# Side-chain swaps in a minibinder against TusB

The target is the TusB protein from Vibrionaceae.

Target sequence: MLHIVKSLNKLDLALQYRLNGDDILLVESATYAGNPKYYRHALLKRVLDNVFLLEEDVIARGILNLISDHISLISFDDFVELTAKHAQSISW

Starting minibinder: MSEEEALEVLVSEEFVEEILRYLEVPLLEVQSESRARTIYRAVRRLLRRLAREGRTLRTVIRMLEAVFGYVGLSGFEEFIRAVLEAAEEAARQ

Predicted structure:
Amino acid sequence: MLHIVKSLNKLDLALQYRLNGDDILLVESATYAGNPKYYRHALLKRVLDNVFLLEEDVIARGILNLISDHISLISFDDFVELTAKHAQSISW
Amino acid sequence: MSEEEALEVLVSEEFVEEILRYLEVPLLEVQSESRARTIYRAVRRLLRRLAREGRTLRTVIRMLEAVFGYVGLSGFEEFIRAVLEAAEEAARQ
């Protein structure tokens, strides 16, 4: 399943429902979770191989220089591919 | 053919071009021509691959729903109705 997290305050719930093999895409305001100074940033460490940030939103929000080197940024093309990789998508 | 039966139809490469024609109208809402072109190209590339893989219309529609939701495009129901009607017409031919 693909979890598309739009709101930062929904990240914890999305992680709670996540199963092994699920990917998490952070978009819009939720991209801030990629900043190591975000007080709940550590929640991402157990799932780093499956967490992605939409680069367009990171750039649009001016936080590119704040994002951890360990979190993958993906293009809009990659977003479209992620929707096809999984049988279902859910938005948070 | 029922809507549920139409969703299980395999998408052909020929039918992809029909889906893309219907997509052009919602994309007029995207104010940036560069962004609209980026969305169109990404969707076109994936649709052609899904058709070569023999994927169902259900899978295609699910992907397009995610794209409409993220971009904030209106008119998804009208778009899907047009696609389903086109799929039914293609099946008769």

Every structure and binding outcome described here was computed, and nothing was measured in the laboratory.

1. The first step put lysine in place of the binder's Ala42, leucine in place of Arg62 and aspartate in place of Tyr70. Predicted affinity fell. Neither the starting design nor this variant could be placed reliably on the target, so contacts offered no explanation.

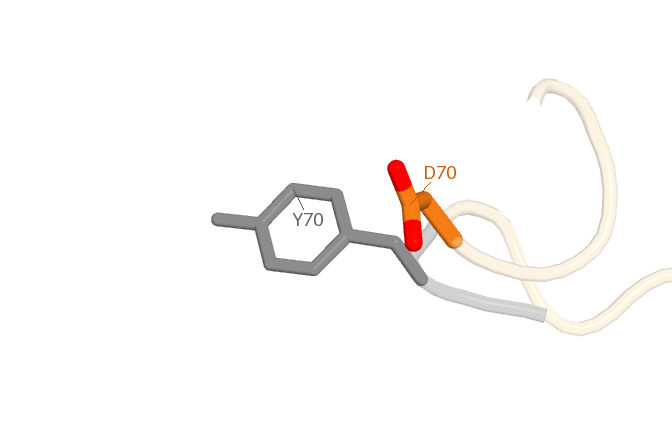
Aspartate in place of Tyr70, with the old binder laid onto the new pose, the old side chain gray and the new one orange; target residues, blue in the close-ups, are too distant to appear here. Only one of the repeated predictions is pictured each time, with dashes for its possible hydrogen bonds; the text goes by what most predictions agree on, which may be fewer bonds.

2. With phenylalanine in place of Arg35, threonine in place of Ile39 and lysine in place of Arg62, the design was expected to be a weaker binder than the start. Its position on the target remained uncertain, leaving the cause unknown.

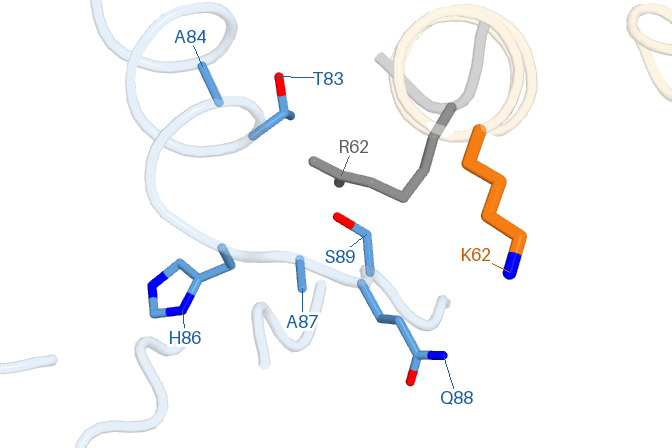
Lysine in place of Arg62, shown with target Thr83, Ala84 and His86 through Ser89.

3. Phenylalanine in place of Arg35 was tried again, now with arginine in place of Met63 and phenylalanine in place of Tyr70. Predicted affinity was lower than for the start, and there was still no dependable interface to interpret.

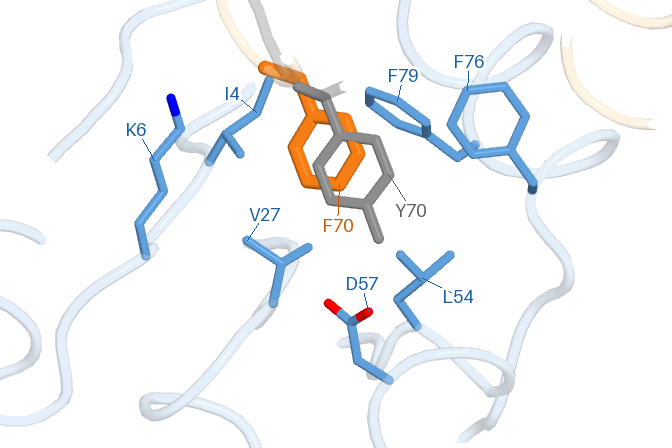
Phenylalanine in place of Tyr70, with target residues including Leu54, Asp57, Phe76 and Phe79.

4. A single swap, tyrosine in place of Val67, lowered predicted affinity. The larger ring produced no settled binding mode, and the starting design remained the running best.

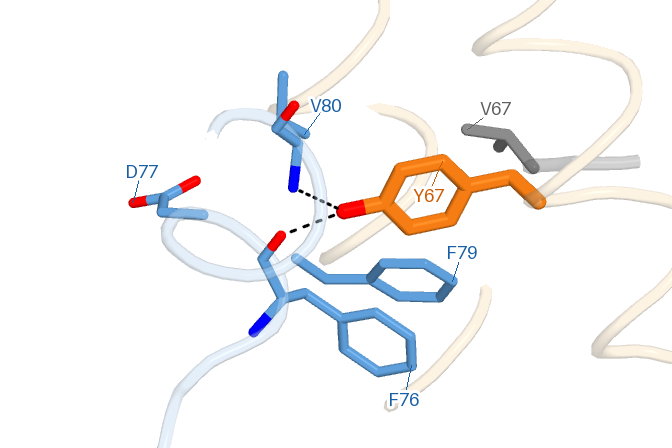
Tyrosine in place of Val67, with target Phe76, Asp77, Phe79 and Val80.

5. Next came alanine in place of Leu46, valine in place of Ala51 and asparagine in place of Arg62. Predicted affinity rose sharply, and all three swaps were carried forward. The binder now had a well-defined position, in which Asn62, on its fourth helix, hydrogen-bonded to the backbone of Ala87 in a target loop. On the binder's third helix, Ala46 grazed target Val80 and Ala84, while Val51 made no lasting contact. A short amide suits exposed backbone, and trimming the leucine may have let the helices approach, but the swaps were not tested separately.

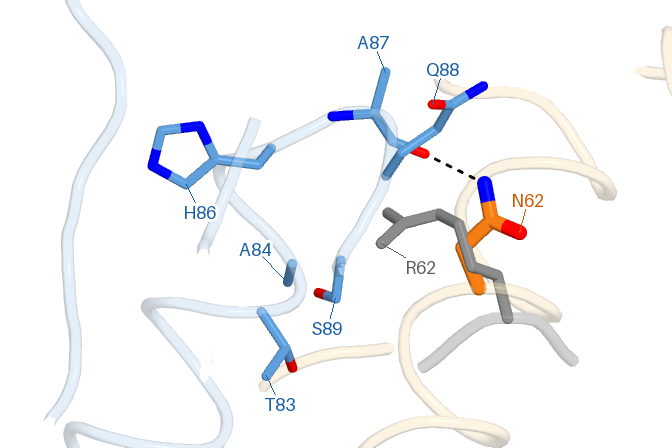
Asparagine in place of Arg62, with target Thr83, Ala84 and His86 through Ser89.

6. Asparagine in place of Thr59, on the fourth helix, gave a much higher predicted affinity and became part of the running best. The threonine had only brushed target Ala84, whereas the asparagine hydrogen-bonded to the backbone of Ala84 and His86. The binder's Asn62 traded its bond to Ala87 for bonds to the backbone of target Thr83 and His86, and its Arg58 settled against Ala87, although its Tyr70 lost touch with target Val27. The two amides probably helped by satisfying backbone groups left exposed where the target's helix ends.

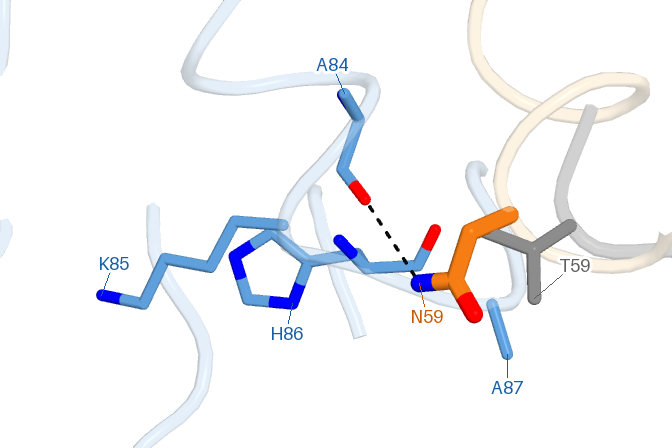
Asparagine in place of Thr59, with target Ala84, Lys85, His86 and Ala87.

7. Glycine in place of both Ala42 and Ala66 made for a far weaker predicted binder. Ala42 had rested against target Phe76, Asp77 and Val80, and Ala66 against Phe79 and Thr83; without them the complex could no longer be modelled with confidence. Glycine removes the methyl group and tends to loosen helices, and either effect could have mattered at either position.

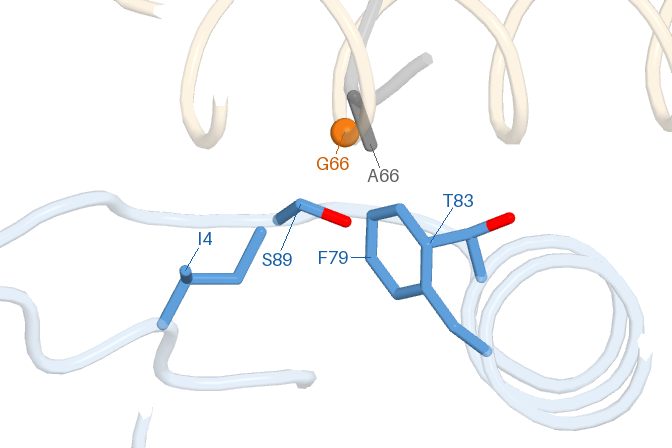
Glycine in place of Ala66, with target Ile4, Phe79, Thr83 and Ser89.

8. With isoleucine in place of Arg35, on the third helix, predicted affinity fell. The arginine had formed a salt bridge with target Glu56 and lain against Phe76, but the isoleucine held neither. The binder's Tyr70 also lost its hydrogen bond and packing with Glu56. This lone swap suggested that arginine's reach and charge were useful, perhaps partly by holding Glu56 where the tyrosine could meet it.

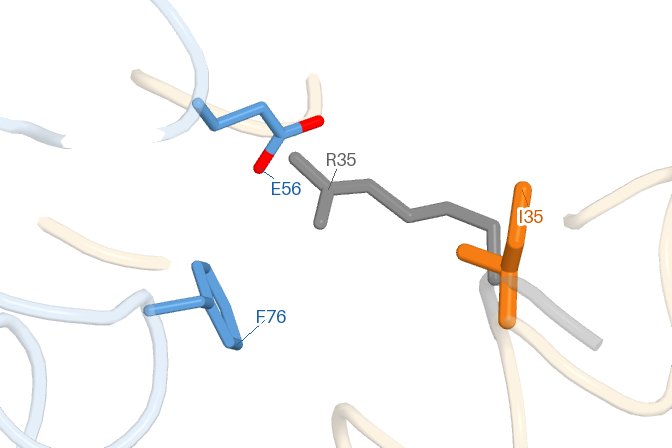
Isoleucine in place of Arg35, with target Glu56 and Phe76.

9. This step combined tyrosine in place of Arg35, alanine in place of Ile39 and methionine in place of Tyr70. Predicted affinity dropped steeply. The new residues at 35 and 39 still touched target Phe76, but the salt bridge to Glu56 was gone. Met70 kept the hydrophobic contacts with target Leu54, Phe76 and Phe79 while losing the tyrosine's hydrogen bonds to Glu56 and Asp57. Nonpolar contact alone seemed insufficient beside this acidic pair.

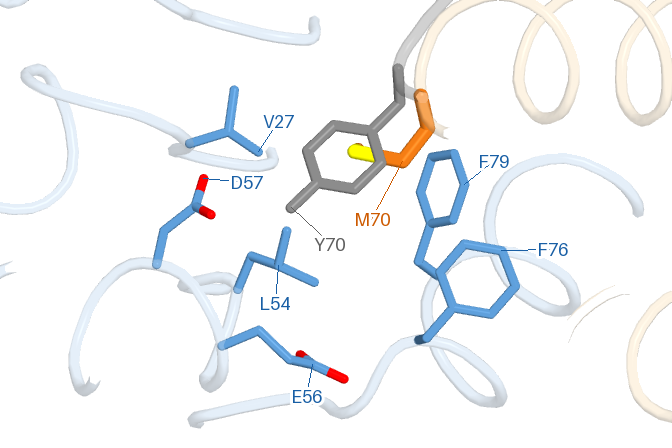
Methionine in place of Tyr70, with target residues including Leu54, Glu56, Asp57, Phe76 and Phe79.

10. Glycine in place of Ala46, tyrosine in place of Arg58 and glutamine in place of Asn59 gave a design expected to be a much weaker binder. Gly46 kept only a faint contact with target Val80, Tyr58 hardly reached Ala87, and Gln59 lost the backbone hydrogen bonds altogether. The binder's Arg35 also left target Glu56 and Phe76 for a salt bridge with Asp57, and new contacts with target Lys6 and Val27 did not compensate. Glutamine may be too long for the site that asparagine fitted, though the other swaps could have contributed.

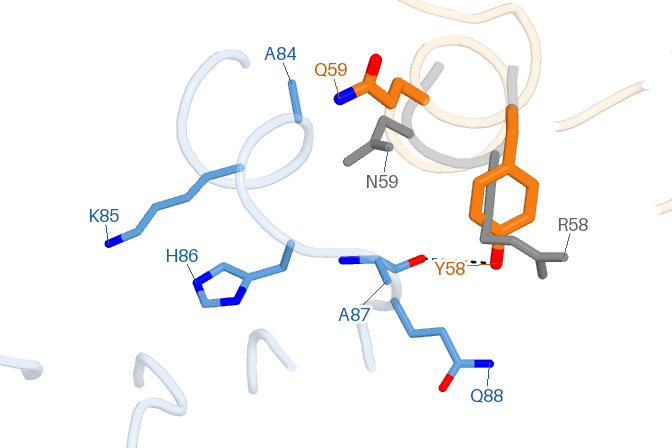
Glutamine in place of Asn59 and tyrosine in place of Arg58, with target Ala84 through Gln88.

11. Predicted affinity was far lower with histidine in place of Asn62, isoleucine in place of Met63 and glutamate in place of Tyr70. His62 still hydrogen-bonded to the target loop, though no longer to the backbone of Thr83. Of the methionine's target partners, Val80, Thr83 and Ala84, Ile63 kept only the last. Glu70 gave up the tyrosine's hydrogen bonds and its contact with Phe76, and brought a negative charge close to target Glu28, Glu56 and Asp57. Repulsion was a likely contributor, along with the thinner packing.

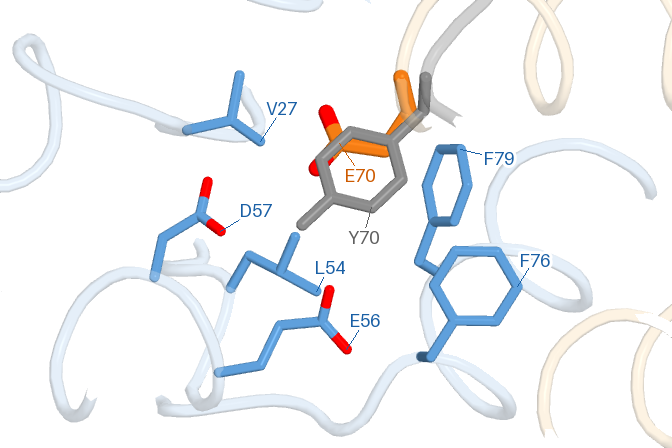
Glutamate in place of Tyr70, with target residues including Leu54, Glu56, Asp57, Phe76 and Phe79.

12. Glutamine in place of Glu29 and glutamate in place of Gly69 raised predicted affinity, and both joined the running best. Position 29, on the binder's second helix, had no persistent target contact before or after. Where the glycine had offered none either, Glu69 formed a salt bridge with target Lys6 and a hydrogen bond to Ser91, although the binder's Ala66 slipped away from target Phe79. The new contacts, and perhaps a steadier fourth helix, made Glu69 the likelier source of the gain, but it was not isolated.

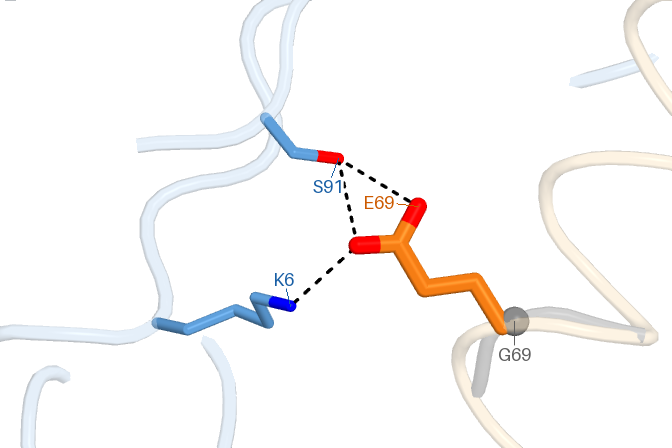
Glutamate in place of Gly69, with target Lys6 and Ser91.

13. The next variant had leucine in place of Ile39, tryptophan in place of Ala66 and serine in place of Val71. It was expected to be a far weaker binder and could not be placed reliably. Ile39 and Val71 had both touched target Phe76, and Ala66 had sat against Thr83. Tryptophan may have been too bulky there, while serine offered less hydrophobic surface, but no new contacts were available to check either idea.

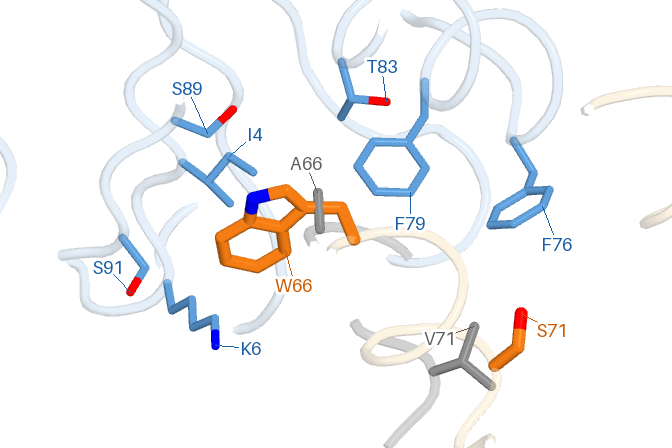
Tryptophan in place of Ala66 and serine in place of Val71, with target residues including Phe76, Phe79 and Thr83.

14. Isoleucine in place of Met63, paired with phenylalanine in place of Val71, sent predicted affinity sharply down. Ile63 touched target Thr83 and Ala84 but, as in step 11, missed Val80. Phe71 met target Phe76 just as the valine had. Although Tyr70 regained target Val27, the binder's Arg35, Ala42 and Leu50 lost contact with target Phe76, Asp77 and Ala84, respectively. The branched isoleucine or the larger ring may have disturbed the seating of the third helix.

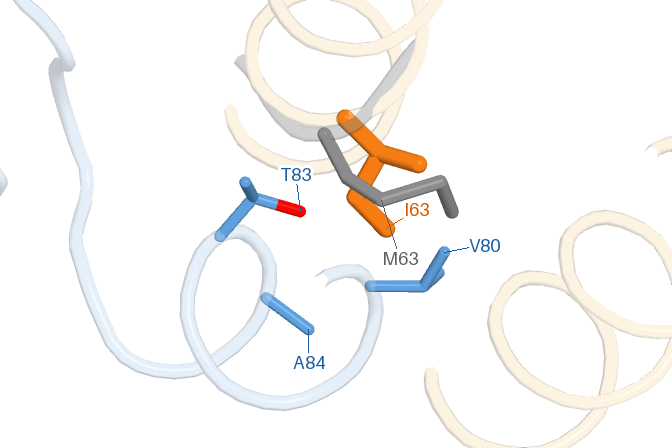
Isoleucine in place of Met63, with target Val80, Thr83 and Ala84.

15. With alanine in place of Val43, threonine in place of Asn59 and phenylalanine in place of Tyr70, predicted affinity fell a long way and the binding mode became uncertain. Val43 had only skimmed target Val80. The other swaps undid step 6, removing the amide bonded to the backbone of target Ala84, and deleted the hydroxyl that had engaged Glu56 and Asp57. Losing polar anchors at both ends of the interface was a plausible cause.

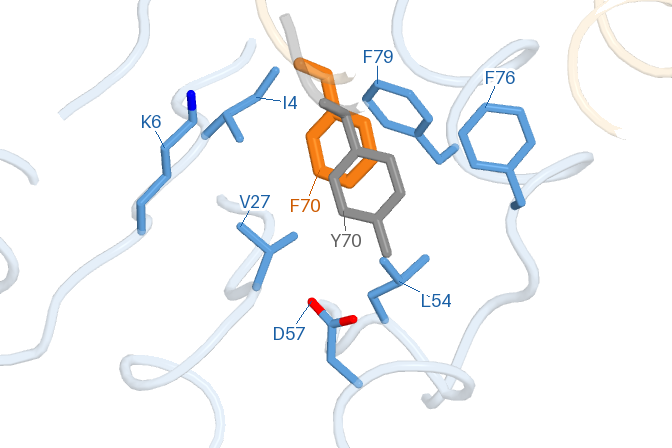
Phenylalanine in place of Tyr70, with target residues including Leu54, Asp57, Phe76 and Phe79.

16. Arginine in place of Glu69 left predicted affinity essentially unchanged, and the running best kept its glutamate. Arg69 lost the salt bridge with target Lys6 but retained the hydrogen bond to Ser91, while the binder's Arg45 gained contact with target Glu81. The bridge therefore appeared dispensable, and what the two long side chains shared may have mattered more than their charge.

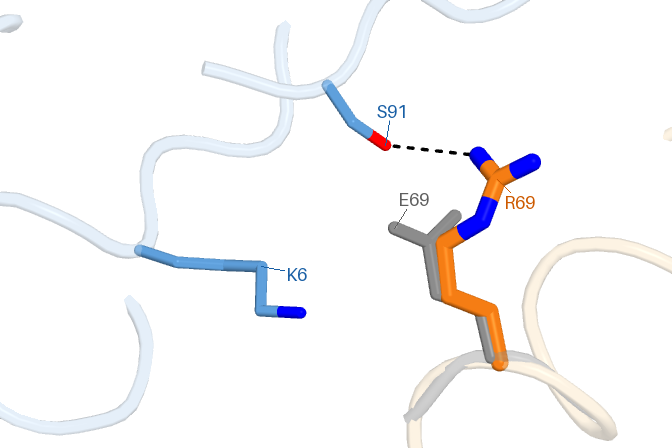
Arginine in place of Glu69, with target Lys6 and Ser91.

The best design overall came from step 12 and carried Gln29, Ala46, Val51, Asn59, Asn62 and Glu69. It had a confidently modelled interface and was expected to be a far stronger binder than the start.

Final minibinder: MSEEEALEVLVSEEFVEEILRYLEVPLLQVQSESRARTIYRAVRRALRRLVREGRTLRNVINMLEAVFEYVGLSGFEEFIRAVLEAAEEAARQ

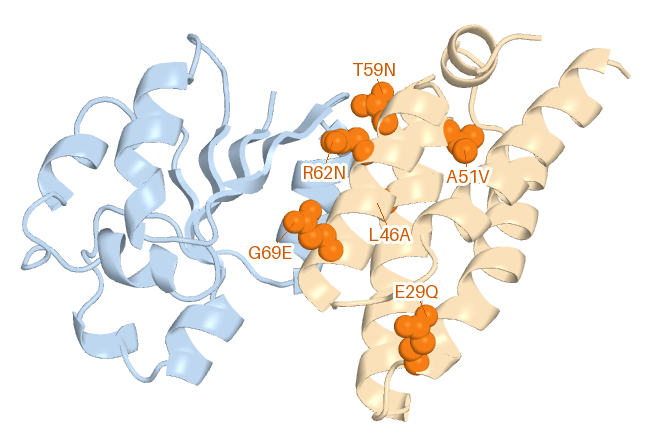
The whole final complex, with the target pale blue, the binder pale orange and side chains that differ from the start as orange spheres.

Against TusB, the predictions favored a binder whose third and fourth helices cover target Phe76, Val80, Thr83 and Ala84 with closely fitting nonpolar groups: Ile39, Ala42, Leu50, Met63, Ala66, Val67 and Val71. At one end, they favored short amides, Asn59 and Asn62, for the target backbone from Thr83 to Ser89, with Asn59 supported by a single swap. At the other, they favored the binder's Arg35 and Tyr70, which combine packing with polar bonds to the acidic patch at target Glu56 and Asp57. Position 69 accepted a long polar side chain of either charge that reached target Ser91. The binder's Arg45 and Arg49 formed salt bridges with target Asp77 and Glu81, but were never varied.

The predictions argued against removing the charge at binder position 35. On the weaker evidence of combined swaps, they also disfavored an acid or loss of the hydroxyl at 70, glutamine at 59, isoleucine at 63, glycine in the contacting helices and bulky rings at 66 or 71.